# Side-chain swaps in a minibinder for a Spirosoma DUF4160 protein

The target is a DUF4160 domain-containing protein from an unclassified Spirosoma.

Target sequence, possibly one domain of the protein: MPTYFILSAWRYFARSYDLVYEPCHVHAQKGSRKLCKYWVFADGTIELADSKGLTKRELSTISAVISQEIETIKEAYESYCRQNRIAINYKTRRTIR

Starting binder: SENFEEAASRYARGILEGDDPVVALYGLTGVFLKEFASSGDLEVENFVRWFLGNYSKKTLDRMYKNLEVSPEEFEAFLRRMARVTFRKLRRQ

Computed backbone of the complex, before any changes:
């Protein structure tokens, strides 16, 4: 699954190899120097996993974009998983029993 | 509370002059989708045509420039947002 969408020169994508071993995630990349990764939880919320070369403002904008596009992202992820026989997995939060 | 024209003008200004035009674009599109759907029309291409018809070519070109998008990318965005929104409304 290469690309969820592109907007304003940022590419929002997942790496196909990583989806075999990792739950649903979104990378956002602009050029060669700006890259981040967000985990996607089953409830549609997100959490920053890592970033390189981004300002706090850029991360805030990317977080807002991913949150606004979360249904598009989840549908594309699940479609990709079904087509490739990959188990659908979302990041889970710790649960207090 | 803010009516459609007031909210649309504020978000459009955010695209044309603001610090974060991408976030303003989501705001503008949300206000337009709410207004359009209130008429009972849930057709994506009707929405896109109506949205674009609210702005002159000059204004749209400025939006494209500030957002760093092509007209085709802008329309793809509008379709994506409309498809998601209208699908939700149909399920209710």
């Amino acid at each position: 699954m290469p690309t969820y969408f592109i907007l304003s020169a940022w590419r929002y994508f997942a790496r196909s190899y990583d989806l075999v071993y990792e739950p649903c995630h979104v990378h956002a990349q602009k050029g060669s120097r700006k890259l981040c990764k967000y985990w996607v939880f089953a409830d549609g919320t997100i959490e920053l996993a890592d970033s390189k070369g981004l300002t706090k403002r850029e991360l805030s904008t990317i977080s807002a974009v991913i949150s606004q596009e979360i249904e598009t992202i989840k549908e594309a992820y699940e479609s990709y998983c079904r087509q490739n026989r990959i188990a659908i997995n979302y990041k889970t939060r710790r649960t207090i029993r | 509370s803010e009516n459609f024209e007031e909210a649309a003008s504020r978000y459009a200004r955010g695209i044309l002059e603001g610090d974060d035009p991408v976030v303003a674009l989501y705001g503008l599109t949300g206000v337009f989708l709410k207004e359009f759907a209130s008429s009972g029309d849930l057709e994506v291409e009707n929405f896109v045509r109506w949205f674009l018809g609210n702005y002159s070519k000059k204004t749209l070109d400025r939006m494209y420039k500030n957002l760093e998008v092509s007209p085709e990318e802008f329309e793809a965005f509008l379709r994506r947002m409309a498809r998601v929104t209208f699908r939700k409304l149909r399920r209710q």

All structures and outcomes here come from computation, and none has been measured.

## Design 1

Should I expect the binder swaps Asp20Glu and Phe77Ala to leave binding intact, or change it?

Change it, for the better, the prediction says. In a binder loop, Asp20 rests against the target's Thr61 and hydrogen-bonds to it. The longer Glu20 keeps that bond and adds a salt bridge to target Arg57, a plausible source of the gain. In helix 5, Ala77 gives up most of Phe77's contact with target Leu7.

Elsewhere, binder Val69 settles against target Ser8, while binder Arg80 loses touch with target Thr72 and binder Lys88 loses its salt bridge to target Glu71. Both swaps carry forward, making this the reference, the best design so far.

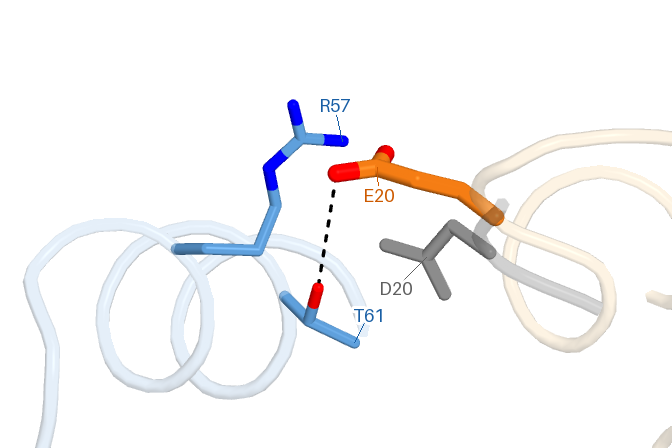
Asp20Glu beside target Arg57 and Thr61, with the old side chain gray, the new one orange and target residues blue. The close-ups each come from a single predicted structure, whose polar contacts are dashed; the text goes by what most predictions agree on, which may be fewer bonds.

## Design 2

Is it correct to say that the Glu20Ala and Glu68Met variant outperforms the reference?

No, it is predicted to underperform badly, and no reliable pose emerges. Alanine cannot make Glu20's bonds to target Arg57 and Thr61, and neutral methionine cannot replace the salt bridge from the binder's loop residue Glu68 to target Lys30. Losing either acid could be responsible.

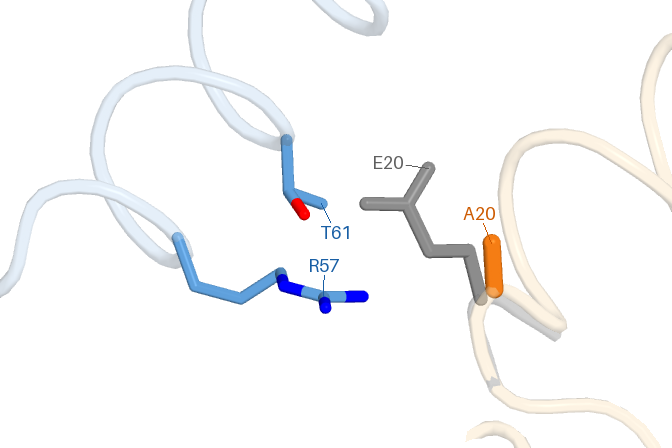
Glu20Ala overlaid on the reference pose, with target Arg57 and Thr61.

## Design 3

Does binding get worse or better with Glu2Pro and Glu35Lys?

Better, according to the model. Binder positions 2 and 35, in helices 1 and 2, make no lasting contact with the target before or after, so contacts do not explain the gain. An indirect effect of removing negative charge is one possibility. Both swaps are kept in the new reference.

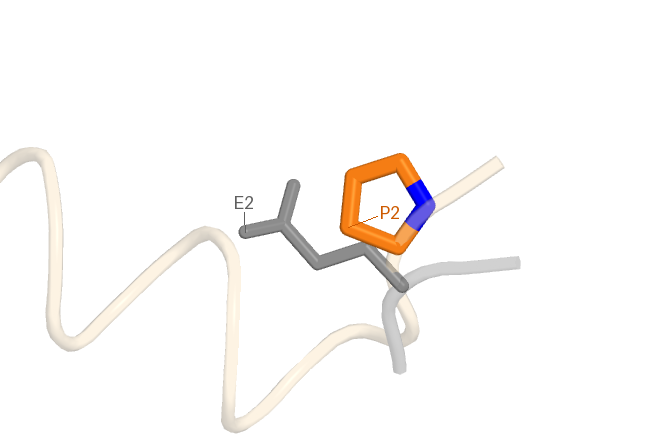
Glu2Pro, with no target residue near enough to draw.

## Design 4

Would adopting Ser1Asp and Glu73Leu improve our hit against the target?

No, it is a large predicted setback, with the binder's placement left uncertain. Ser1, at the binder's tip, has no regular partner on the target, and Glu73 in helix 5 only grazes target Ile6. Such sparse contacts leave the loss unexplained.

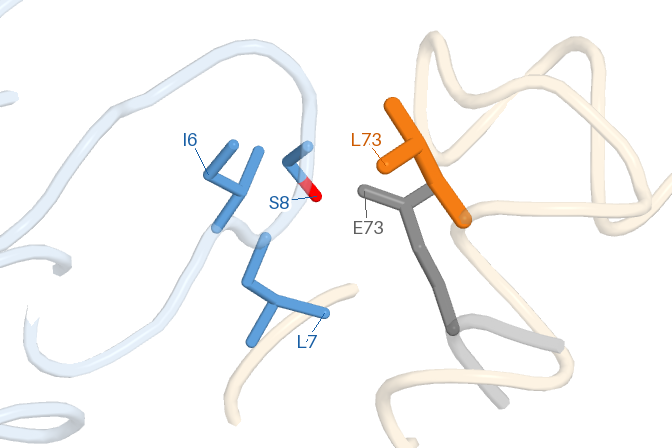
Glu73Leu near target Ile6, Leu7 and Ser8.

## Design 5

Are Val22Leu and Lys88Tyr tolerated without loss of predicted affinity?

No, computed affinity falls sharply, and the model cannot settle on a pose. Val22 in binder helix 2 nestles against target Leu7 and Val65, where a larger leucine may not fit. Lys88 in helix 5 lies against target Glu71, and tyrosine removes a positive charge beside that acid.

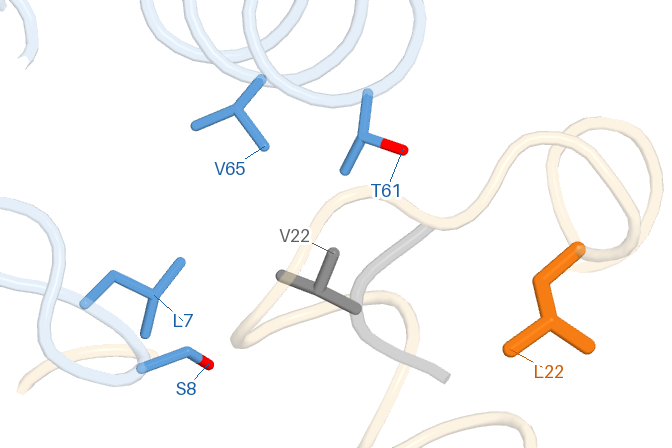
Val22Leu superimposed on the reference pose, among target Leu7, Ser8, Thr61 and Val65.

## Design 6

Should I expect Asp19Trp and Arg80Thr to preserve binding, or change it?

Change it, much for the worse in the prediction, which offers no dependable pose. The binder's loop residue Asp19 hydrogen-bonds through its backbone to target Arg57. Arg80 in helix 5 lies along target Phe5, Glu69 and, in this reference, Thr72, and forms a salt bridge with Glu69. Threonine has neither the reach nor the charge for that role, though the bulky Trp19 may also contribute.

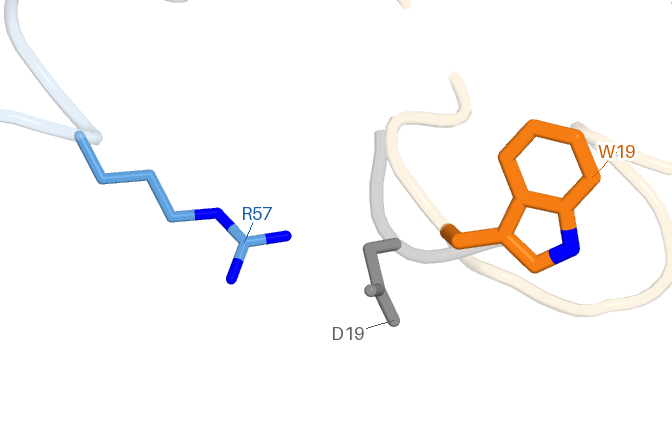
Asp19Trp overlaid on the reference pose, next to target Arg57.

## Design 7

Is it fair to say that Asp19Glu with Tyr26Leu beats the reference?

No, it is expected to do far worse, and its docking is unresolved. Tyr26 in binder helix 2 covers target Leu7, Val65, Gln68 and Glu69, and hydrogen-bonds to Glu69. Leucine is hydrophobic but lacks both the broad ring and the hydroxyl. Glu19 keeps the charge near target Arg57, although its extra length could disturb the loop.

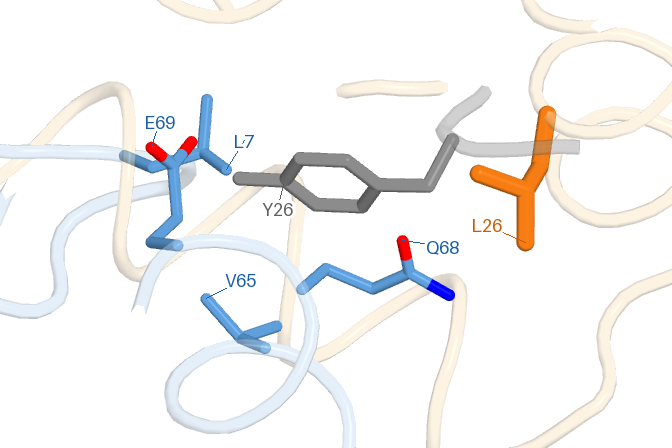
Tyr26Leu placed on the reference pose, with target Leu7, Val65, Gln68 and Glu69.

## Design 8

Can you tell me whether binding gets worse or better with Asp19His and Glu68Trp?

Much worse, the model suggests, with no trustworthy pose. In this reference, binder Glu68 only brushes target Ser8, Ala9 and Lys30, so there is little direct contact to lose. Still, the swaps put rings in place of loop acids near target Arg57 and Lys30, which may spoil the charge match or the loop shapes.

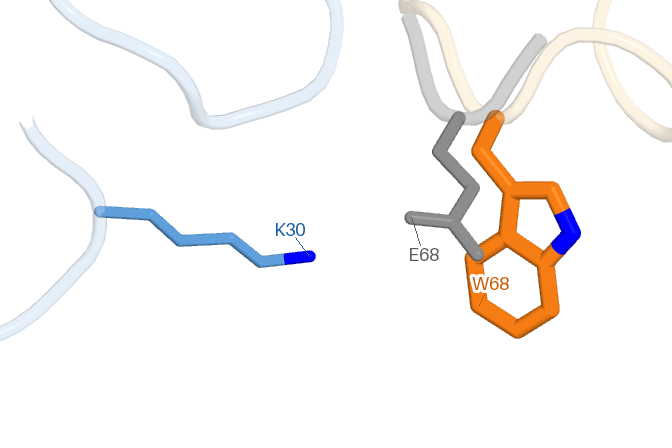
Glu68Trp superimposed on the reference pose, near target Lys30.

## Design 9

Would trading the reference for the Asp19Trp and Tyr26Gln variant be an improvement?

No, the prediction is a major setback that leaves the pose in doubt. Glutamine can hydrogen-bond, but it offers target Leu7 and Val65 little of Tyr26's flat, nonpolar surface. Tryptophan again replaces the acid near target Arg57, so the two effects cannot be separated.

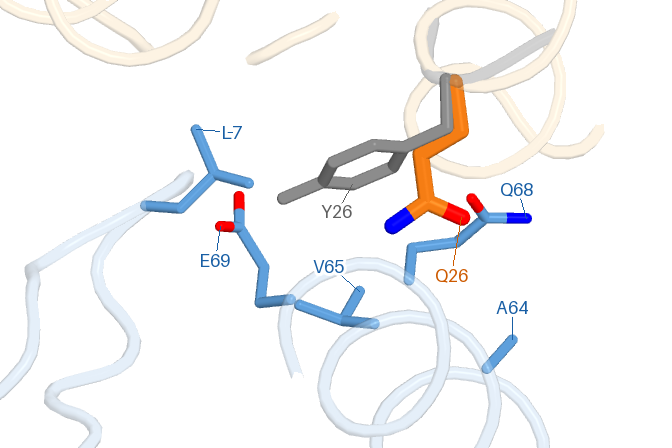
Tyr26Gln overlaid on the reference pose, with target Leu7, Ala64, Val65, Gln68 and Glu69.

## Design 10

Can the binder take Arg80Gly and Lys88Ile without losing predicted affinity?

No, modelled affinity drops steeply, and no convincing complex forms. The swaps strip positive charges that face target Glu69 and Glu71. Glycine also leaves nothing to lie against target Phe5, and may loosen binder helix 5.

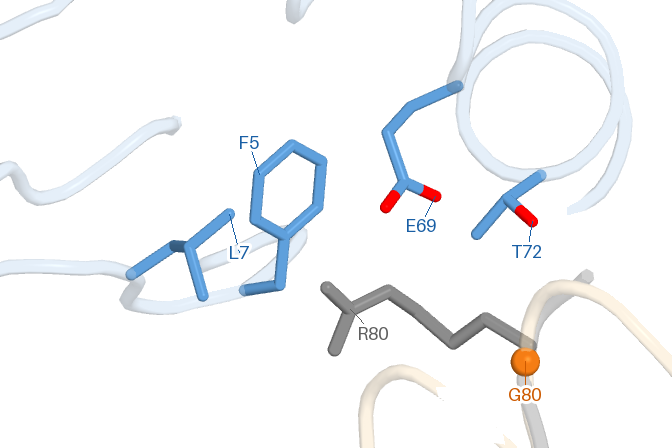
Arg80Gly placed on the reference pose, with target Phe5, Leu7, Glu69 and Thr72.

## Design 11

Should I expect Asp19Glu and Glu20Asp to leave binding as it is?

Expect a large change for the worse, along with a shift in the modelled pose. Glu19 loses the backbone bond to target Arg57. Asp20 bonds to and rests against target Thr61 but gives up the Arg57 salt bridge, and binder Lys88 comes away from target Glu71. The loop's total charge is unchanged, which suggests that the exact placement of each acid matters.

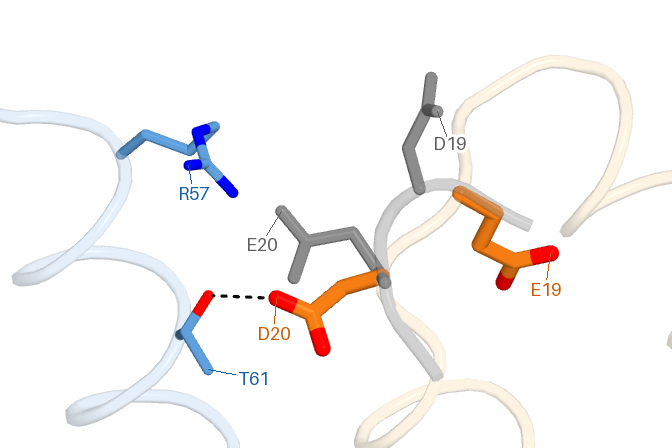
Asp19Glu and Glu20Asp with target Arg57 and Thr61.

## Design 12

Is it correct that the Tyr26His and Arg80Lys variant outperforms the reference?

No, it falls far behind in the prediction and cannot be placed with confidence. Both swaps look conservative, yet both alter binder residues that grip target Glu69. Histidine is shorter and more polar than tyrosine, and lysine lacks arginine's flat, multiply bonding tip. A ring and a positive charge alone seem insufficient for this pair.

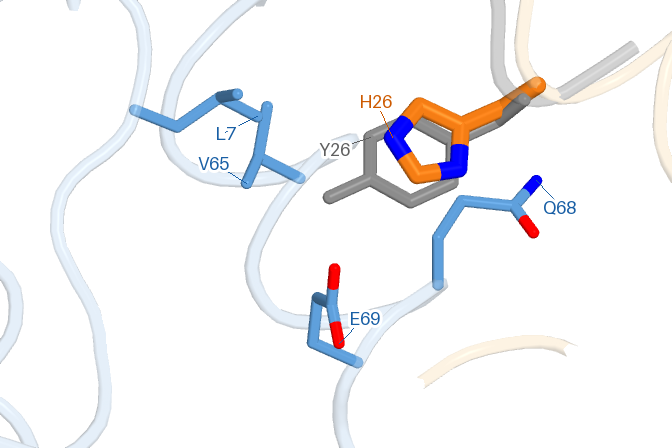
Tyr26His superimposed on the reference pose, with target Leu7, Val65, Gln68 and Glu69.

## Design 13

Which way does binding go with Asp19Phe and Glu73Asp?

Far downhill, by the model's estimate, with no clear pose. Phenylalanine removes the acid near target Arg57, while Asp73 shortens a side chain that hardly meets target Ile6. Since Asp19 bonds through its backbone, its side chain may serve to shape the loop. Aspartate is also less favorable than glutamate in a helix.

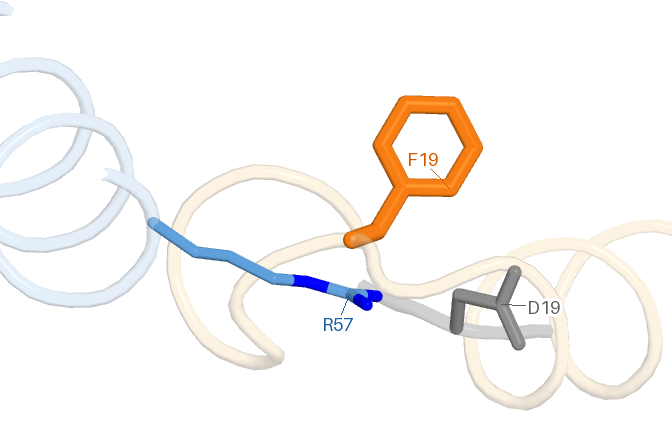
Asp19Phe overlaid on the reference pose, beside target Arg57.

## Design 14

Would Glu73Asp together with Arg80Asp improve our hit?

No, this is a severe computed setback, and the binding geometry becomes uncertain. Asp80 puts a short acid where arginine paired with target Glu69 and leaned on target Phe5. Charge repulsion and lost packing are likely causes, but Asp73, near target Ile6, may add to the damage.

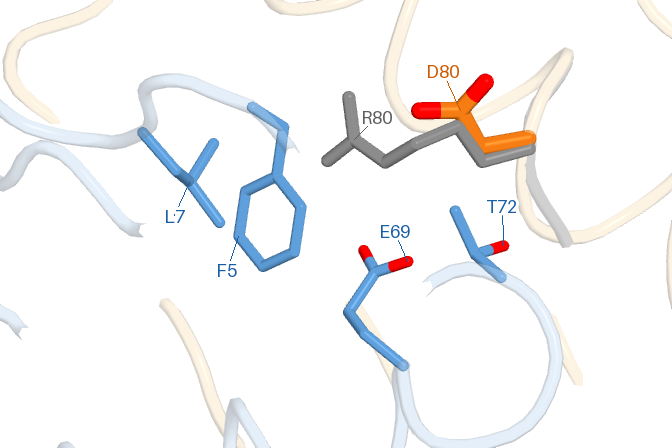
Arg80Asp placed on the reference pose, with target Phe5, Leu7, Glu69 and Thr72.

## Design 15

Are Leu67Met and Arg83Tyr tolerated with predicted affinity intact?

Yes, computed affinity is about the same. Binder position 67, in helix 4, bonds to target Ser8 through its backbone, and methionine preserves that bond. In helix 5, Tyr83 replaces Arg83's salt bridge to target Glu75 with a hydrogen bond and close packing, apparently an even trade. With no gain, neither swap is kept.

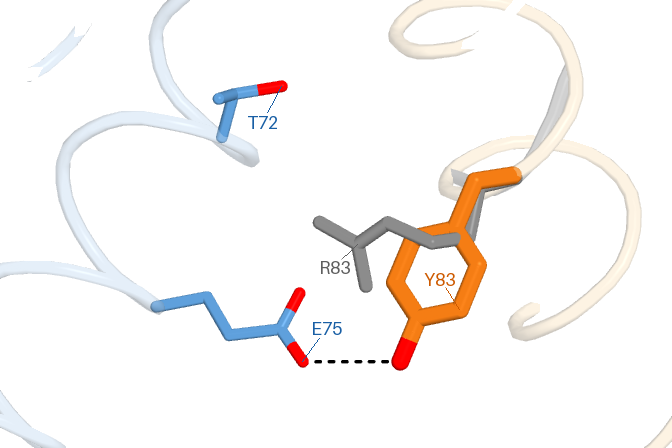
Arg83Tyr with target Thr72 and Glu75.

## Design 16

Should I expect Asp19Tyr and Arg83Leu to maintain binding, or change it?

Change it, greatly for the worse in the model. Tyr19 loses the backbone bond to target Arg57, and Leu83 loses the link to target Glu75, leaving neither in regular contact with the target. Unlike arginine or tyrosine, leucine has no polar group to offer Glu75, though its share of the loss is unknown.

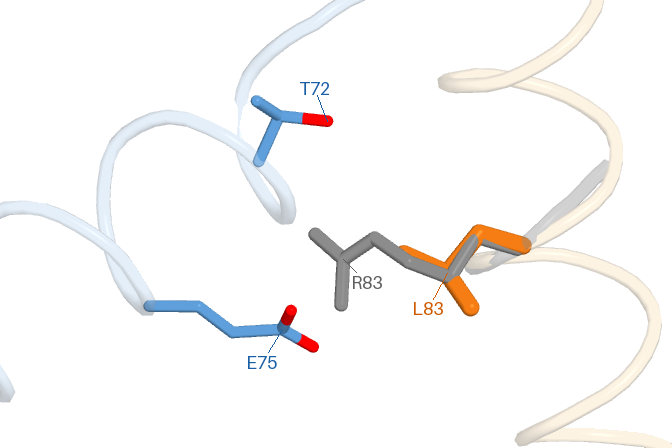
Arg83Leu with target Thr72 and Glu75.

## Design 17

Is it correct to say that Val84Lys with Lys88Glu surpasses the reference?

No, it is predicted to trail by a wide margin. Both original residues in binder helix 5 sit against target Glu71. Lys84 only skims target Gln68 and Glu71, while Glu88 loses contact, perhaps repelled by Glu71. Binder Arg83 also loses its salt bridge to target Glu75. Moving the positive charge back a helical turn does not seem to make up for these losses.

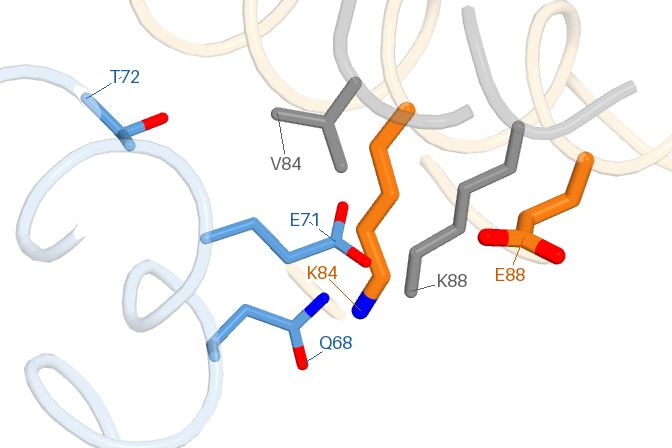
Val84Lys and Lys88Glu with target Gln68, Glu71 and Thr72.

## Design 18

Can you tell me whether Val23Ile and Met81Gln make binding worse or better?

Better, in the prediction. In binder helix 2, Val23 just reaches target Ala64, whereas Ile23 also lightly touches target Thr61 and Val65. In helix 5, Met81 merely grazes target Gln68, but Gln81 hydrogen-bonds to that residue's backbone and to target Glu69. An amide suits these polar partners and may explain the gain, though neither swap is tested alone. Both carry forward.

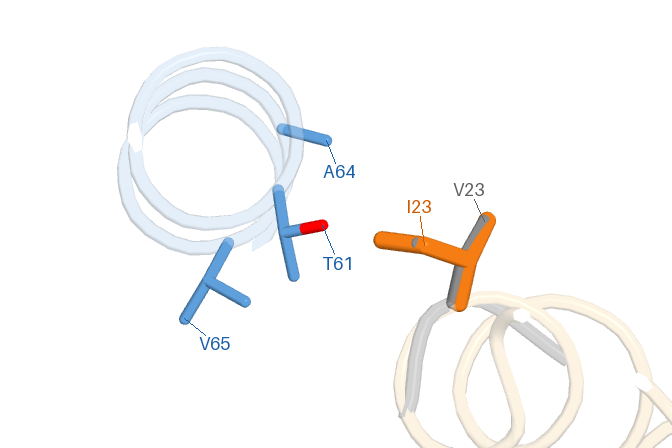
Val23Ile with target Thr61, Ala64 and Val65.

## What does this target want from a binder?

Design 18 is the best overall, with a confidently modelled interface and far better predicted binding than the start. It carries Glu2Pro, Asp20Glu, Val23Ile, Glu35Lys, Phe77Ala and Met81Gln.

Final binder: SPNFEEAASRYARGILEGDEPVIALYGLTGVFLKKFASSGDLEVENFVRWFLGNYSKKTLDRMYKNLEVSPEEFEAALRRQARVTFRKLRRQ

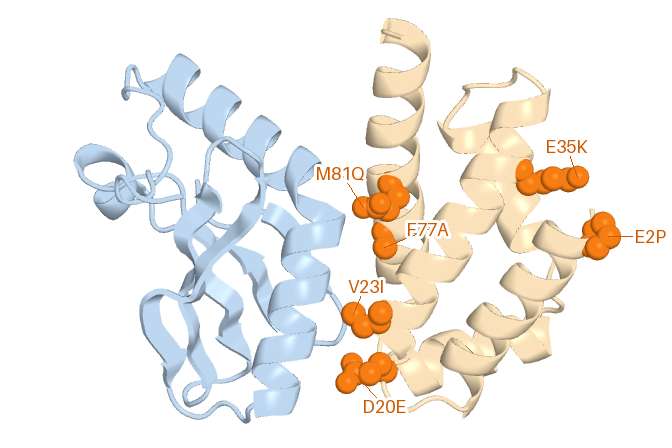
The final complex, with the target pale blue, the binder pale orange and side chains that differ from the start as orange spheres.

Every design pairs two swaps, so preferences at single positions are inferences. The predictions favor a compact hydrophobic residue at binder position 22 and tyrosine at 26, covering target Leu7 and Val65. Target Glu69 draws hydrogen-bond donors from binder Tyr26, Arg80 and Gln81, with Arg80 also leaning on target Phe5. In the binder's loop, they favor Asp19 followed by Glu20, whose acid reaches target Arg57 and Thr61.

Along binder helix 5, the predictions favor Val84 against target Glu71, Lys88 left in place, and Arg83 and Arg87 facing target Glu75, with tyrosine a tolerable alternative at 83. Binder positions 67 and 69 meet target Ser8, and the backbone bond from 67 holds with either leucine or methionine.

The predictions argue against replacing binder Asp19, Tyr26 or Arg80, even conservatively, against removing the acids at 20, 68 or 73, and against pointing acids at the target's glutamate-rich helix.